Mutations in a nanobody directed at a DUF3024 domain-containing protein

The target is a DUF3024 domain-containing protein from a Gammaproteobacteria bacterium.

Target sequence: MSVSLLALQRARKQLDVFCAQRNRPGSELFCRVEDSSLVLQYNGQSLVRLEPDGTQWRIFWRREDRSWAPWPHLPVCDDIQRVIDELEQAPLHVHWSR

Starting nanobody, numbered sequentially rather than by an antibody scheme: EVQLQASGGGLVQAGGSLRLSCAASGSNLKIAHSAWYRQSPGKERELVAKSNTTYKYYADSVKGRFTISNDAAKNTVDLQMNSLKPEDTAVYYCNAFIFRKSGDTGTMHFVWGQGTQVTVSS

Predicted structure:
Amino acid sequence: MSVSLLALQRARKQLDVFCAQRNRPGSELFCRVEDSSLVLQYNGQSLVRLEPDGTQWRIFWRREDRSWAPWPHLPVCDDIQRVIDELEQAPLHVHWSR
Amino acid sequence: EVQLQASGGGLVQAGGSLRLSCAASGSNLKIAHSAWYRQSPGKERELVAKSNTTYKYYADSVKGRFTISNDAAKNTVDLQMNSLKPEDTAVYYCNAFIFRKSGDTGTMHFVWGQGTQVTVSS
């Protein structure tokens, strides 16, 4: 649970920018802070969770049974940009109506 | 239910080529990550190739000979295998991290295809 407030705020800001750039009507992407973790929500549904672990983040995705599983190929990282790069590949933030 | 269907395996002579294909079933799907693994008798499953939108990775043993590719329109993951060697004989497995949209909700799936046998004769 130990993460510096500055580190948390910096990570949150990066994710907020990512989400704001990709929000669309019917495709709302938000980052929330929950118990020092960061949670990405898609249309109000929590789908991605980042838990602090020292200077690193543990990255999880939400299974259909609502359990959390480690992110495939990137379960841990120390650079939020790596997570943002992974989220660019996840279609949650792309336009589905095309 | 999201499933991956692998195809394209078979018997080929050394120096030949094969193209494996792995198709995702279902509507409103997008593949975020894809990978091919292989398992030879008596060995552990090893990563052969993986890709996403920013990079591709190849095991040293196949680099320069194998190419992984995605077709977003068909939701397929392909592995082009050239200059095949007897050492490439294995069961090949695809897997993918897939996002599916249904109305206002989204689901994520980490799915394995069934294995397809590749046999390279000398």
């Amino acid at each position: 649970m130990s993460v510096s407030l500055l580190a948390l705020q910096r990570a949150r800001k990066q994710l907020d920018v990512f989400c704001a750039q990709r929000n669309r009507p019917g495709s709302e992407l938000f980052c929330r802070v929950e118990d020092s973790s960061l949670v990405l929500q898609y249309n109000g549904q929590s789908l991605v969770r980042l838990e602090p672990d020292g200077t690193q983040w543990r990255i999880f995705w939400r299974r259909e049974d609502r359990s959390w599983a480690p992110w495939p190929h990137l379960p841990v990282c120390d650079d939020i940009q790596r997570v943002i790069d992974e989220l660019e590949q996840a279609p949650l933030h792309v336009h589905w109506s095309r | 239910e999201v499933q991956l269907q692998a195809s394209g395996g078979g018997l080929v002579q050394a120096g030949g080529s094969l193209r494996l294909s792995c198709a995702a079933s279902g509507s409103n799907l997008k593949i975020a990550h894809s990978a091919w693994y292989r398992q030879s008798p008596g060995k552990e499953r090893e990563l052969v190739a993986k890709s996403n939108t920013t990079y591709k990775y190849y095991a040293d043993s196949v680099k320069g000979r194998f190419t992984i590719s995605n077709d977003a329109a068909k939701n397929t993951v392909d592995l082009q295998m050239n200059s095949l060697k007897p050492e490439d004989t294995a069961v090949y497995y695809c897997n993918a991290f897939i996002f599916r949209k249904s109305g206002d909700t989204g689901t994520m799936h980490f799915v394995w295809g069934q294995g397809t046998q590749v046999t390279v004769s000398s």

All structures and binding outcomes described here are in silico predictions, not measurements.

1. Mutant T105R+F110Y has enhanced predicted binding to the target. Both positions lie in the binder's CDR3. T105 only grazes target Y42 and Q45, whereas the longer arginine lies against Q45 and forms a hydrogen bond with it. Y110 keeps the contacts that phenylalanine makes with target W61 and P72, presenting the same ring with an added hydroxyl. In CDR2, the hydrogen bonding to target Q89 passes from binder N52 to T53, which uses both its backbone and its side chain. Because the mutations arrive together, neither can take the credit alone. Both are carried forward, and this mutant becomes the best design so far.

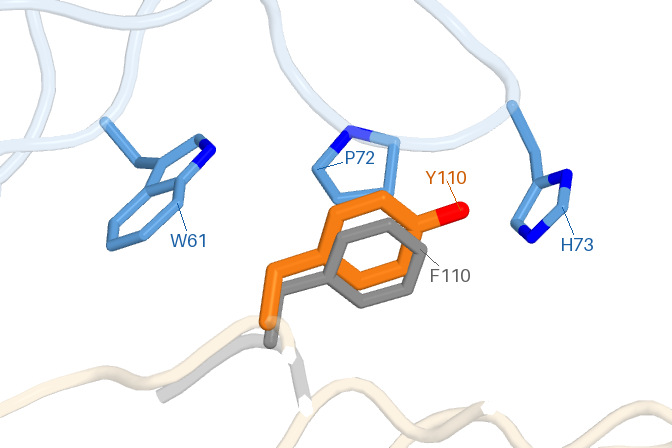
The F110Y mutation beside target W61, P72 and H73, with the old side chain in gray, the new one in orange and the target's residues in blue. In every panel, a dashed line is a polar contact in that particular model; the text follows the consensus of the predictions, so the two can differ.

2. The F99V variant is predicted to bind the target worse than the best design so far. In CDR3, F99 rests against target L92 and W96. Valine retains both partners and adds target A90, while binder T53 settles against target Q89, so a loss of partners does not explain the decline. A plausible reading is that a small, branched side chain covers this hydrophobic surface less fully than a broad ring. F99 is retained.

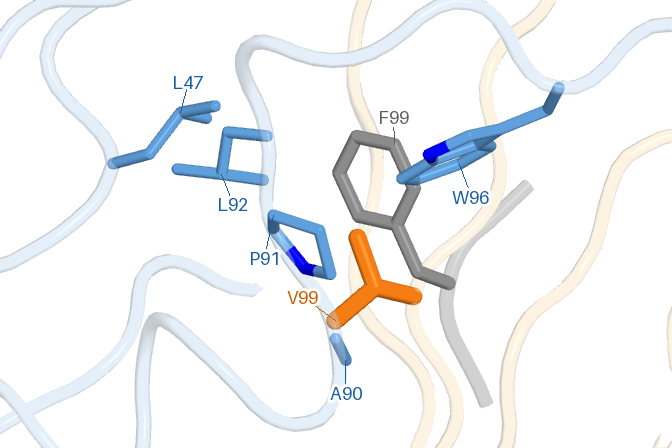
The F99V mutation with target L47, A90, P91, L92 and W96.

3. The sequence containing T54R is expected to bind the target about as tightly as the best design so far. T54, in CDR2, makes only a glancing contact with target Q89. Arginine reaches target D85 and forms a salt bridge with it. The charges are complementary, but an ion pair at the edge of an interface competes with water and restrains a flexible side chain, which may be why it brings no clear gain. The mutation is not adopted.

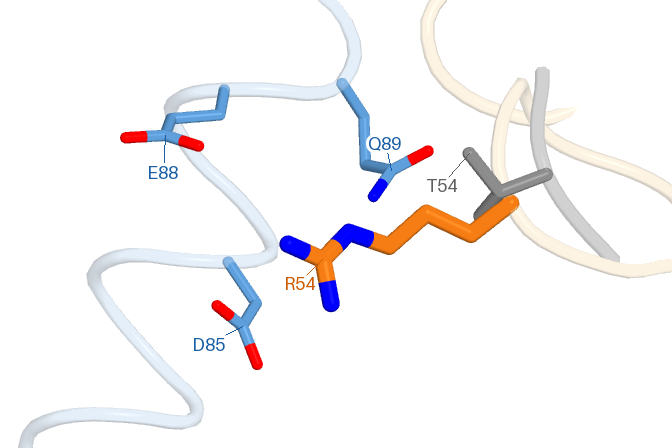
The T54R mutation with target D85, E88 and Q89.

4. Mutant F97S shows greatly diminished predicted binding. In the best design so far, the ring of CDR3 residue F97 sits against target W61, W71 and P72, a nonpolar group well suited to an aromatic partner. With serine, the nanobody cannot be placed reliably on the target, so there are no new contacts to interpret. The small, polar side chain presumably leaves the tryptophans and the proline uncovered, removing an anchor of the complex. F97 stays.

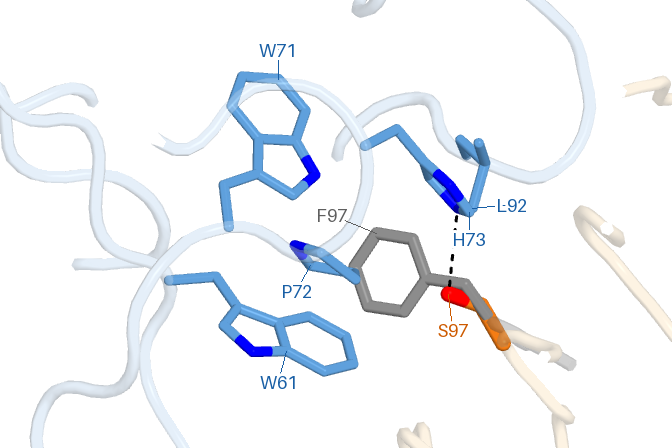
The F97S mutation with target W61, W71, P72, H73 and L92.

5. The D104Y variant is predicted to bind the target about as well as the best design so far. D104, in CDR3, forms a backbone hydrogen bond with target N43. Tyrosine preserves that bond, adds a backbone bond to target Q45 and lies against G26 and N43. Meanwhile, the hydrogen bonding to target Q89 returns from binder T53 to N52. The tolerance of so different a residue suggests that position 104 contributes mainly through its backbone, although gains here could also be offset in CDR2. D104 is kept.

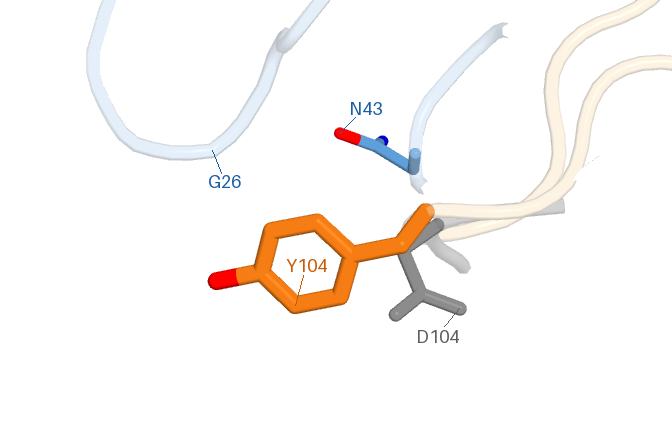
The D104Y mutation with target G26 and N43.

6. The sequence containing L29R+Y110N is expected to bind the target far more loosely. L29, in CDR1, only brushes target W96, while Y110 lies against target W61 and P72. No dependable arrangement of the complex emerges for the mutant. Asparagine lacks the flat ring that suits a tryptophan and a proline, and arginine puts a charge where leucine may help to support the CDR1 loop. Either mutation could be responsible, and neither is carried forward.

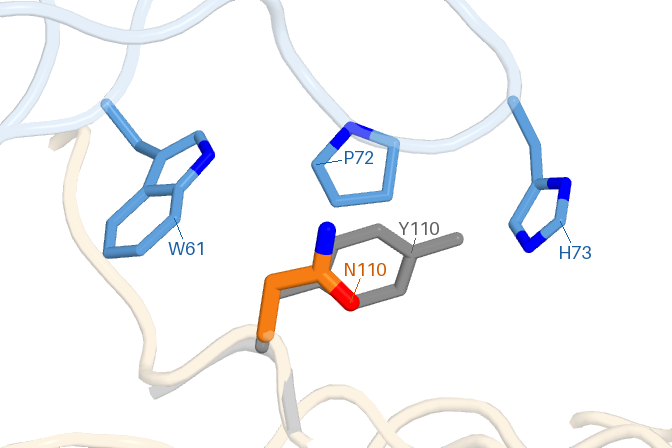
The Y110N mutation with target W61, P72 and H73, shown with the variant laid onto the earlier design's pose.

7. Mutant F99Y has diminished predicted binding. Tyrosine keeps the contacts of F99 with target L92 and W96 and also meets P91, while binder N28 in CDR1 loses its contact with W96. The added hydroxyl gains no hydrogen bond to the target and may be awkward to accommodate in these nonpolar surroundings. Taken with F99V, the result suggests that the site prefers a side chain that is both large and wholly hydrophobic. Phenylalanine again remains in place.

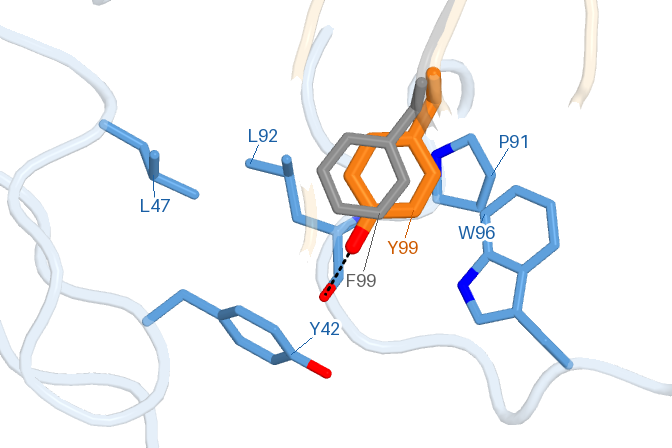
The F99Y mutation with target Y42, L47, P91, L92 and W96.

8. The K101R+G106D variant is predicted to bind the target far worse. Within CDR3, K101 lies along target W96, and G106 sits in slight contact with target Y42, Q45 and L47. The mutant cannot be positioned on the target with confidence. Arginine conserves the charge of lysine but has a bulkier end. Aspartate introduces a charged side chain close to the target surface and restricts a backbone that glycine leaves free to turn. The second looks the more disruptive change, but the pair does not separate their effects, and both are discarded.

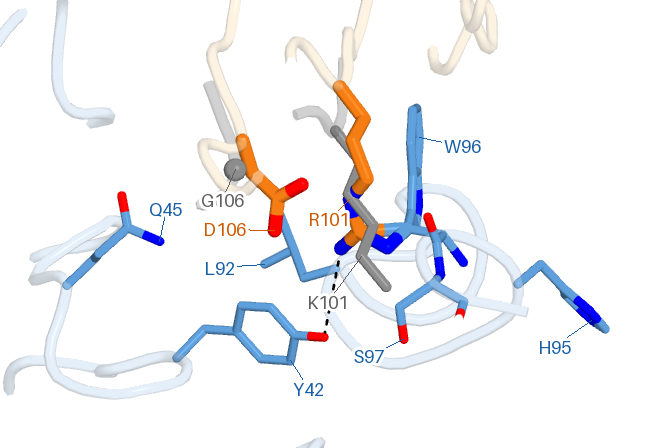
The K101R+G106D mutations with target Y42, Q45, L92, H95, W96 and S97.

9. The sequence containing N95E is expected to bind the target with essentially unchanged tightness. N95, at the base of CDR3, is just within reach of target H73, and the longer glutamate forms a hydrogen bond with that histidine. The new bond may do little more than repay the cost of drawing a carboxylate out of water. Binder N28 also loses its contact with target W96, as it does in F99Y, which suggests that this loss need not be damaging by itself. N95 is retained.

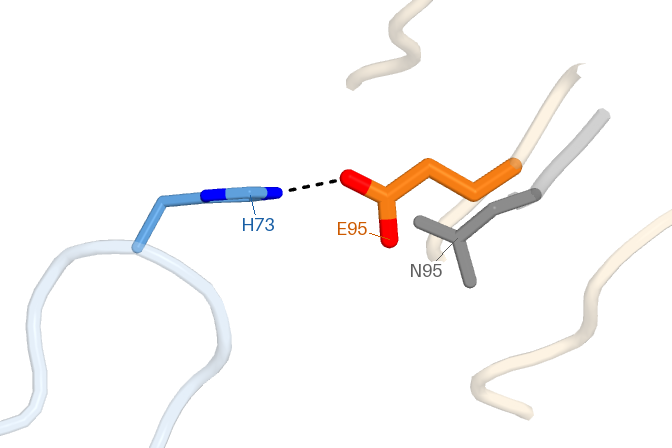
The N95E mutation with target H73.

10. Mutant K50R has roughly preserved predicted binding. K50, in CDR2, makes marginal contact with target H73, whereas arginine lies against the histidine ring and forms a hydrogen bond with it. H73 has thus been engaged by an acidic residue and by a basic one without clear benefit, so additional polar contacts to it appear to count for little. The best design so far keeps K50.

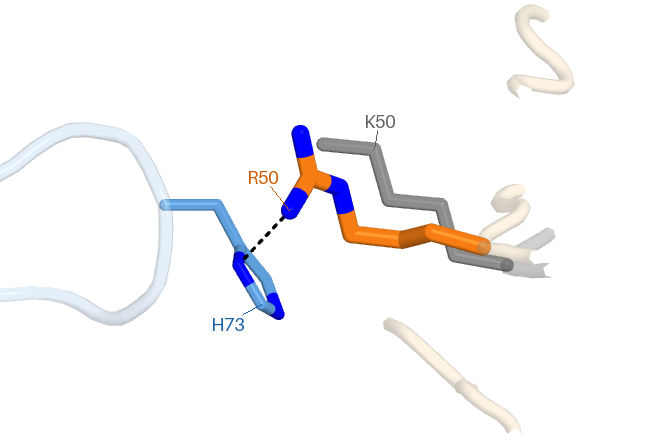
The K50R mutation with target H73.

11. The F97L variant is predicted to bind the target far worse. Leucine replaces the ring that meets target W61, W71 and P72, and no reliable binding geometry is found. Unlike serine, leucine is hydrophobic and fairly large, so nonpolar character alone seems insufficient here. Its branched shape probably cannot reproduce the flat face and reach that phenylalanine offers to the tryptophans. The mutation is rejected.

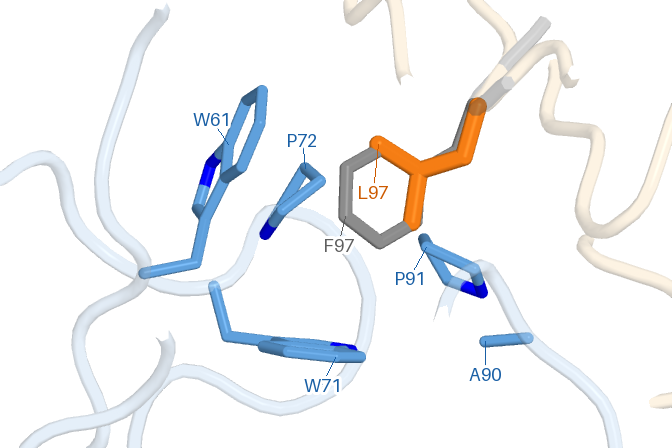
The F97L mutation with target W61, W71, P72, A90 and P91.

12. The sequence containing R100V+Y110F is expected to bind the target more loosely. At CDR3 position 100, arginine and valine alike only skim target W96. Position 110 reverts to its starting phenylalanine and still contacts target W61 and P72. The losses appear elsewhere: binder N28 leaves target W96, and binder T53 loses its backbone hydrogen bond to target Q89. The result is compatible with a preference for tyrosine at 110, but the removal of R100 could equally alter the loop. R100 and Y110 both stay.

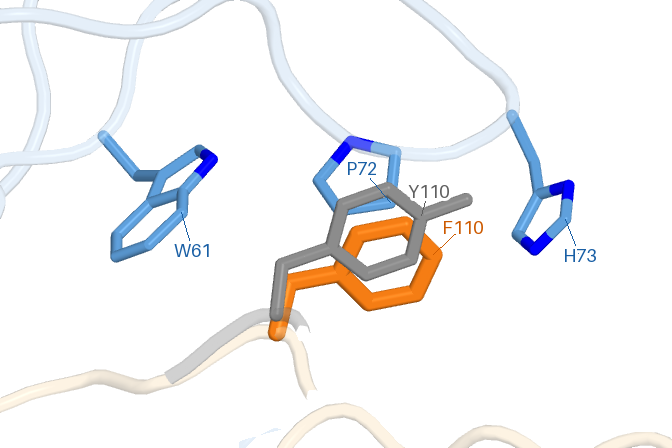
The Y110F mutation with target W61, P72 and H73.

13. Mutant R105D shows diminished predicted binding. Like arginine, aspartate lies against target Q45 and forms a hydrogen bond with it, since a glutamine amide can either donate or accept. The contacts therefore do not explain the difference. The shorter reach or reversed charge may matter, particularly as the mutation places a second acid directly beside binder D104. R105 is kept.

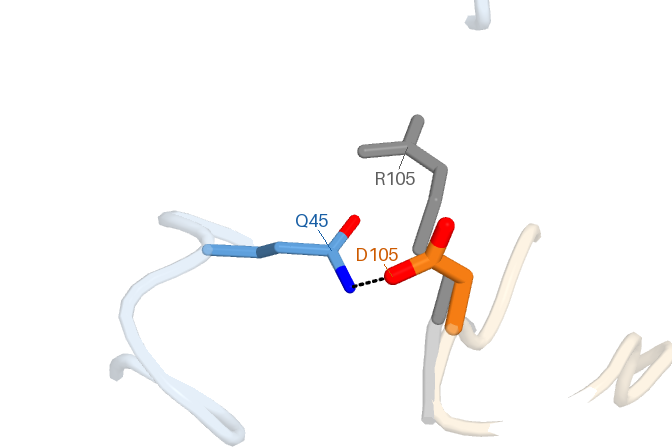
The R105D mutation with target Q45.

14. The F97Y variant is predicted to bind the target far worse. Tyrosine retains the ring that F97 presents to target W61, W71 and P72, yet the placement of the nanobody again becomes uncertain. The hydroxyl may crowd the site or be buried without a partner. With serine, leucine and tyrosine all strongly disfavored, position 97 appears to require a close match in size, shape and polarity. F97 is retained.

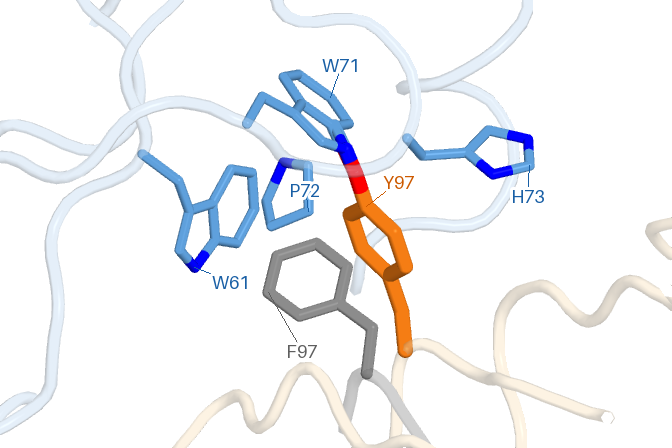
The F97Y mutation with target W61, W71, P72 and H73.

15. The sequence containing M108F is expected to bind the target far more tightly. M108, in CDR3, contacts target L47 and W61. Phenylalanine keeps both and extends to W71 and A90, joining binder F97 against the same pair of tryptophans. Nearby, binder F99 gains contacts with target Y42 and L47, and binder K101 gains a hydrogen bond to the backbone of target G26. A rigid, broad ring probably fills this hydrophobic hollow better than flexible methionine and helps to seat the rest of the loop. As the only mutation, M108F accounts for the gain, and it joins T105R+F110Y in the best design so far.

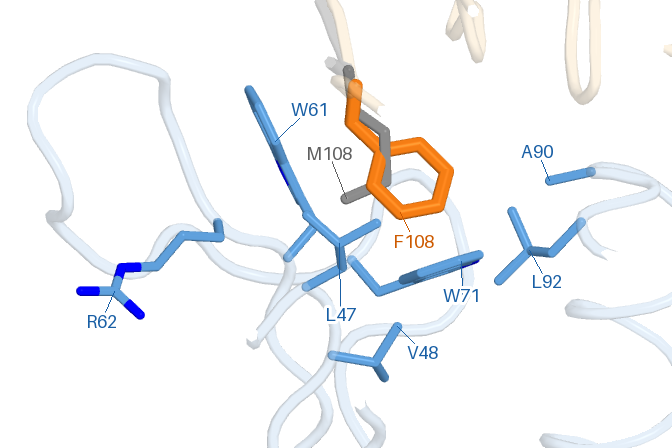
The M108F mutation with target L47, V48, W61, R62, W71, A90 and L92.

16. Mutant T54R+K101V has predicted binding preserved at about the level of the design carrying F108. R54 again exchanges a slight contact with target Q89 for a salt bridge with D85. Valine at 101 gives up the lysine's hydrogen bonds to target S27 and the G26 backbone, along with its contact with W96, and rests against target Y42 instead. Since T54R alone makes little difference in the earlier background, the lysine's bonds are probably dispensable, although compensation between the mutations cannot be excluded. Neither is adopted.

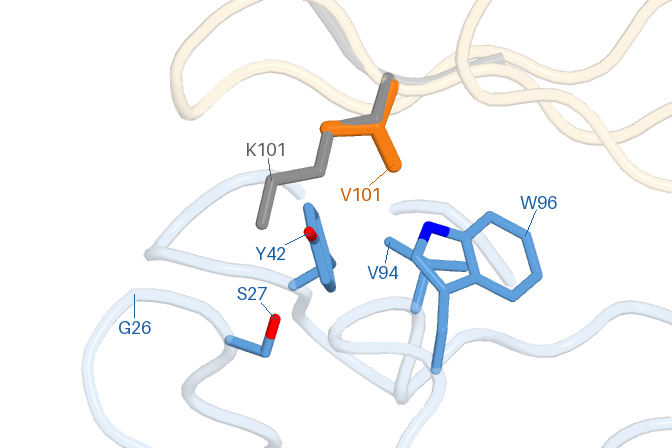
The K101V mutation with target G26, S27, Y42, V94 and W96.

The best design overall is mutant 15, which carries T105R+M108F+F110Y. It is predicted to bind far better than the starting nanobody, and its interface is modelled with moderate confidence.

Final sequence: EVQLQASGGGLVQAGGSLRLSCAASGSNLKIAHSAWYRQSPGKERELVAKSNTTYKYYADSVKGRFTISNDAAKNTVDLQMNSLKPEDTAVYYCNAFIFRKSGDRGTFHYVWGQGTQVTVSS

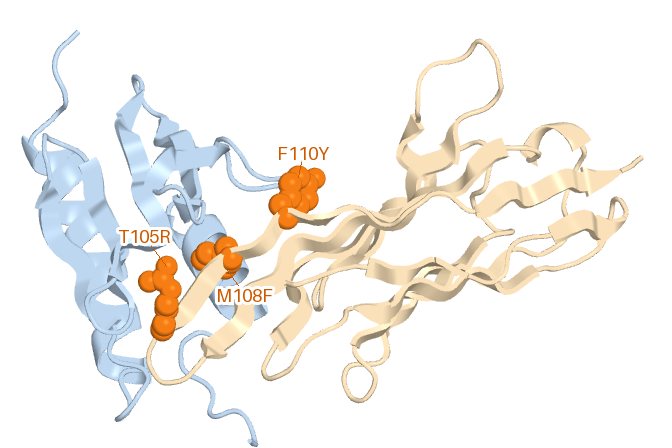
The whole final complex, with the target in pale blue, the binder in pale orange and the side chains that differ from the start as orange spheres.

For this target, the predictions favor a binder whose CDR3 covers the hydrophobic surface with well-fitted aromatic rings. Phenylalanine is preferred at 97, against target W61, W71 and P72; at 108, against L47, W61, W71 and A90; and at 99, against Y42, L47, L92 and W96. Tyrosine at 110 supplies another ring against W61 and P72, though its individual contribution is not isolated. Near target Q45, arginine is favored over aspartate at 105, and glycine is the cautious choice at 106, where the final design makes a backbone hydrogen bond to that glutamine.

Around this core, binder H33 forms a hydrogen bond with target E86, T53 does so with Q89, and N28 and K30 lie against W96, although none of these binder residues is tested by mutation. Positions 50, 54, 95 and 104 tolerate the replacements tried, but their added hydrogen bonds or salt bridge bring no clear predicted gain. The predictions argue against the combinations L29R+Y110N, K101R+G106D and R100V+Y110F, and above all against shrinking the ring or adding a hydroxyl to it at 97, with the same changes carrying a smaller cost at 99.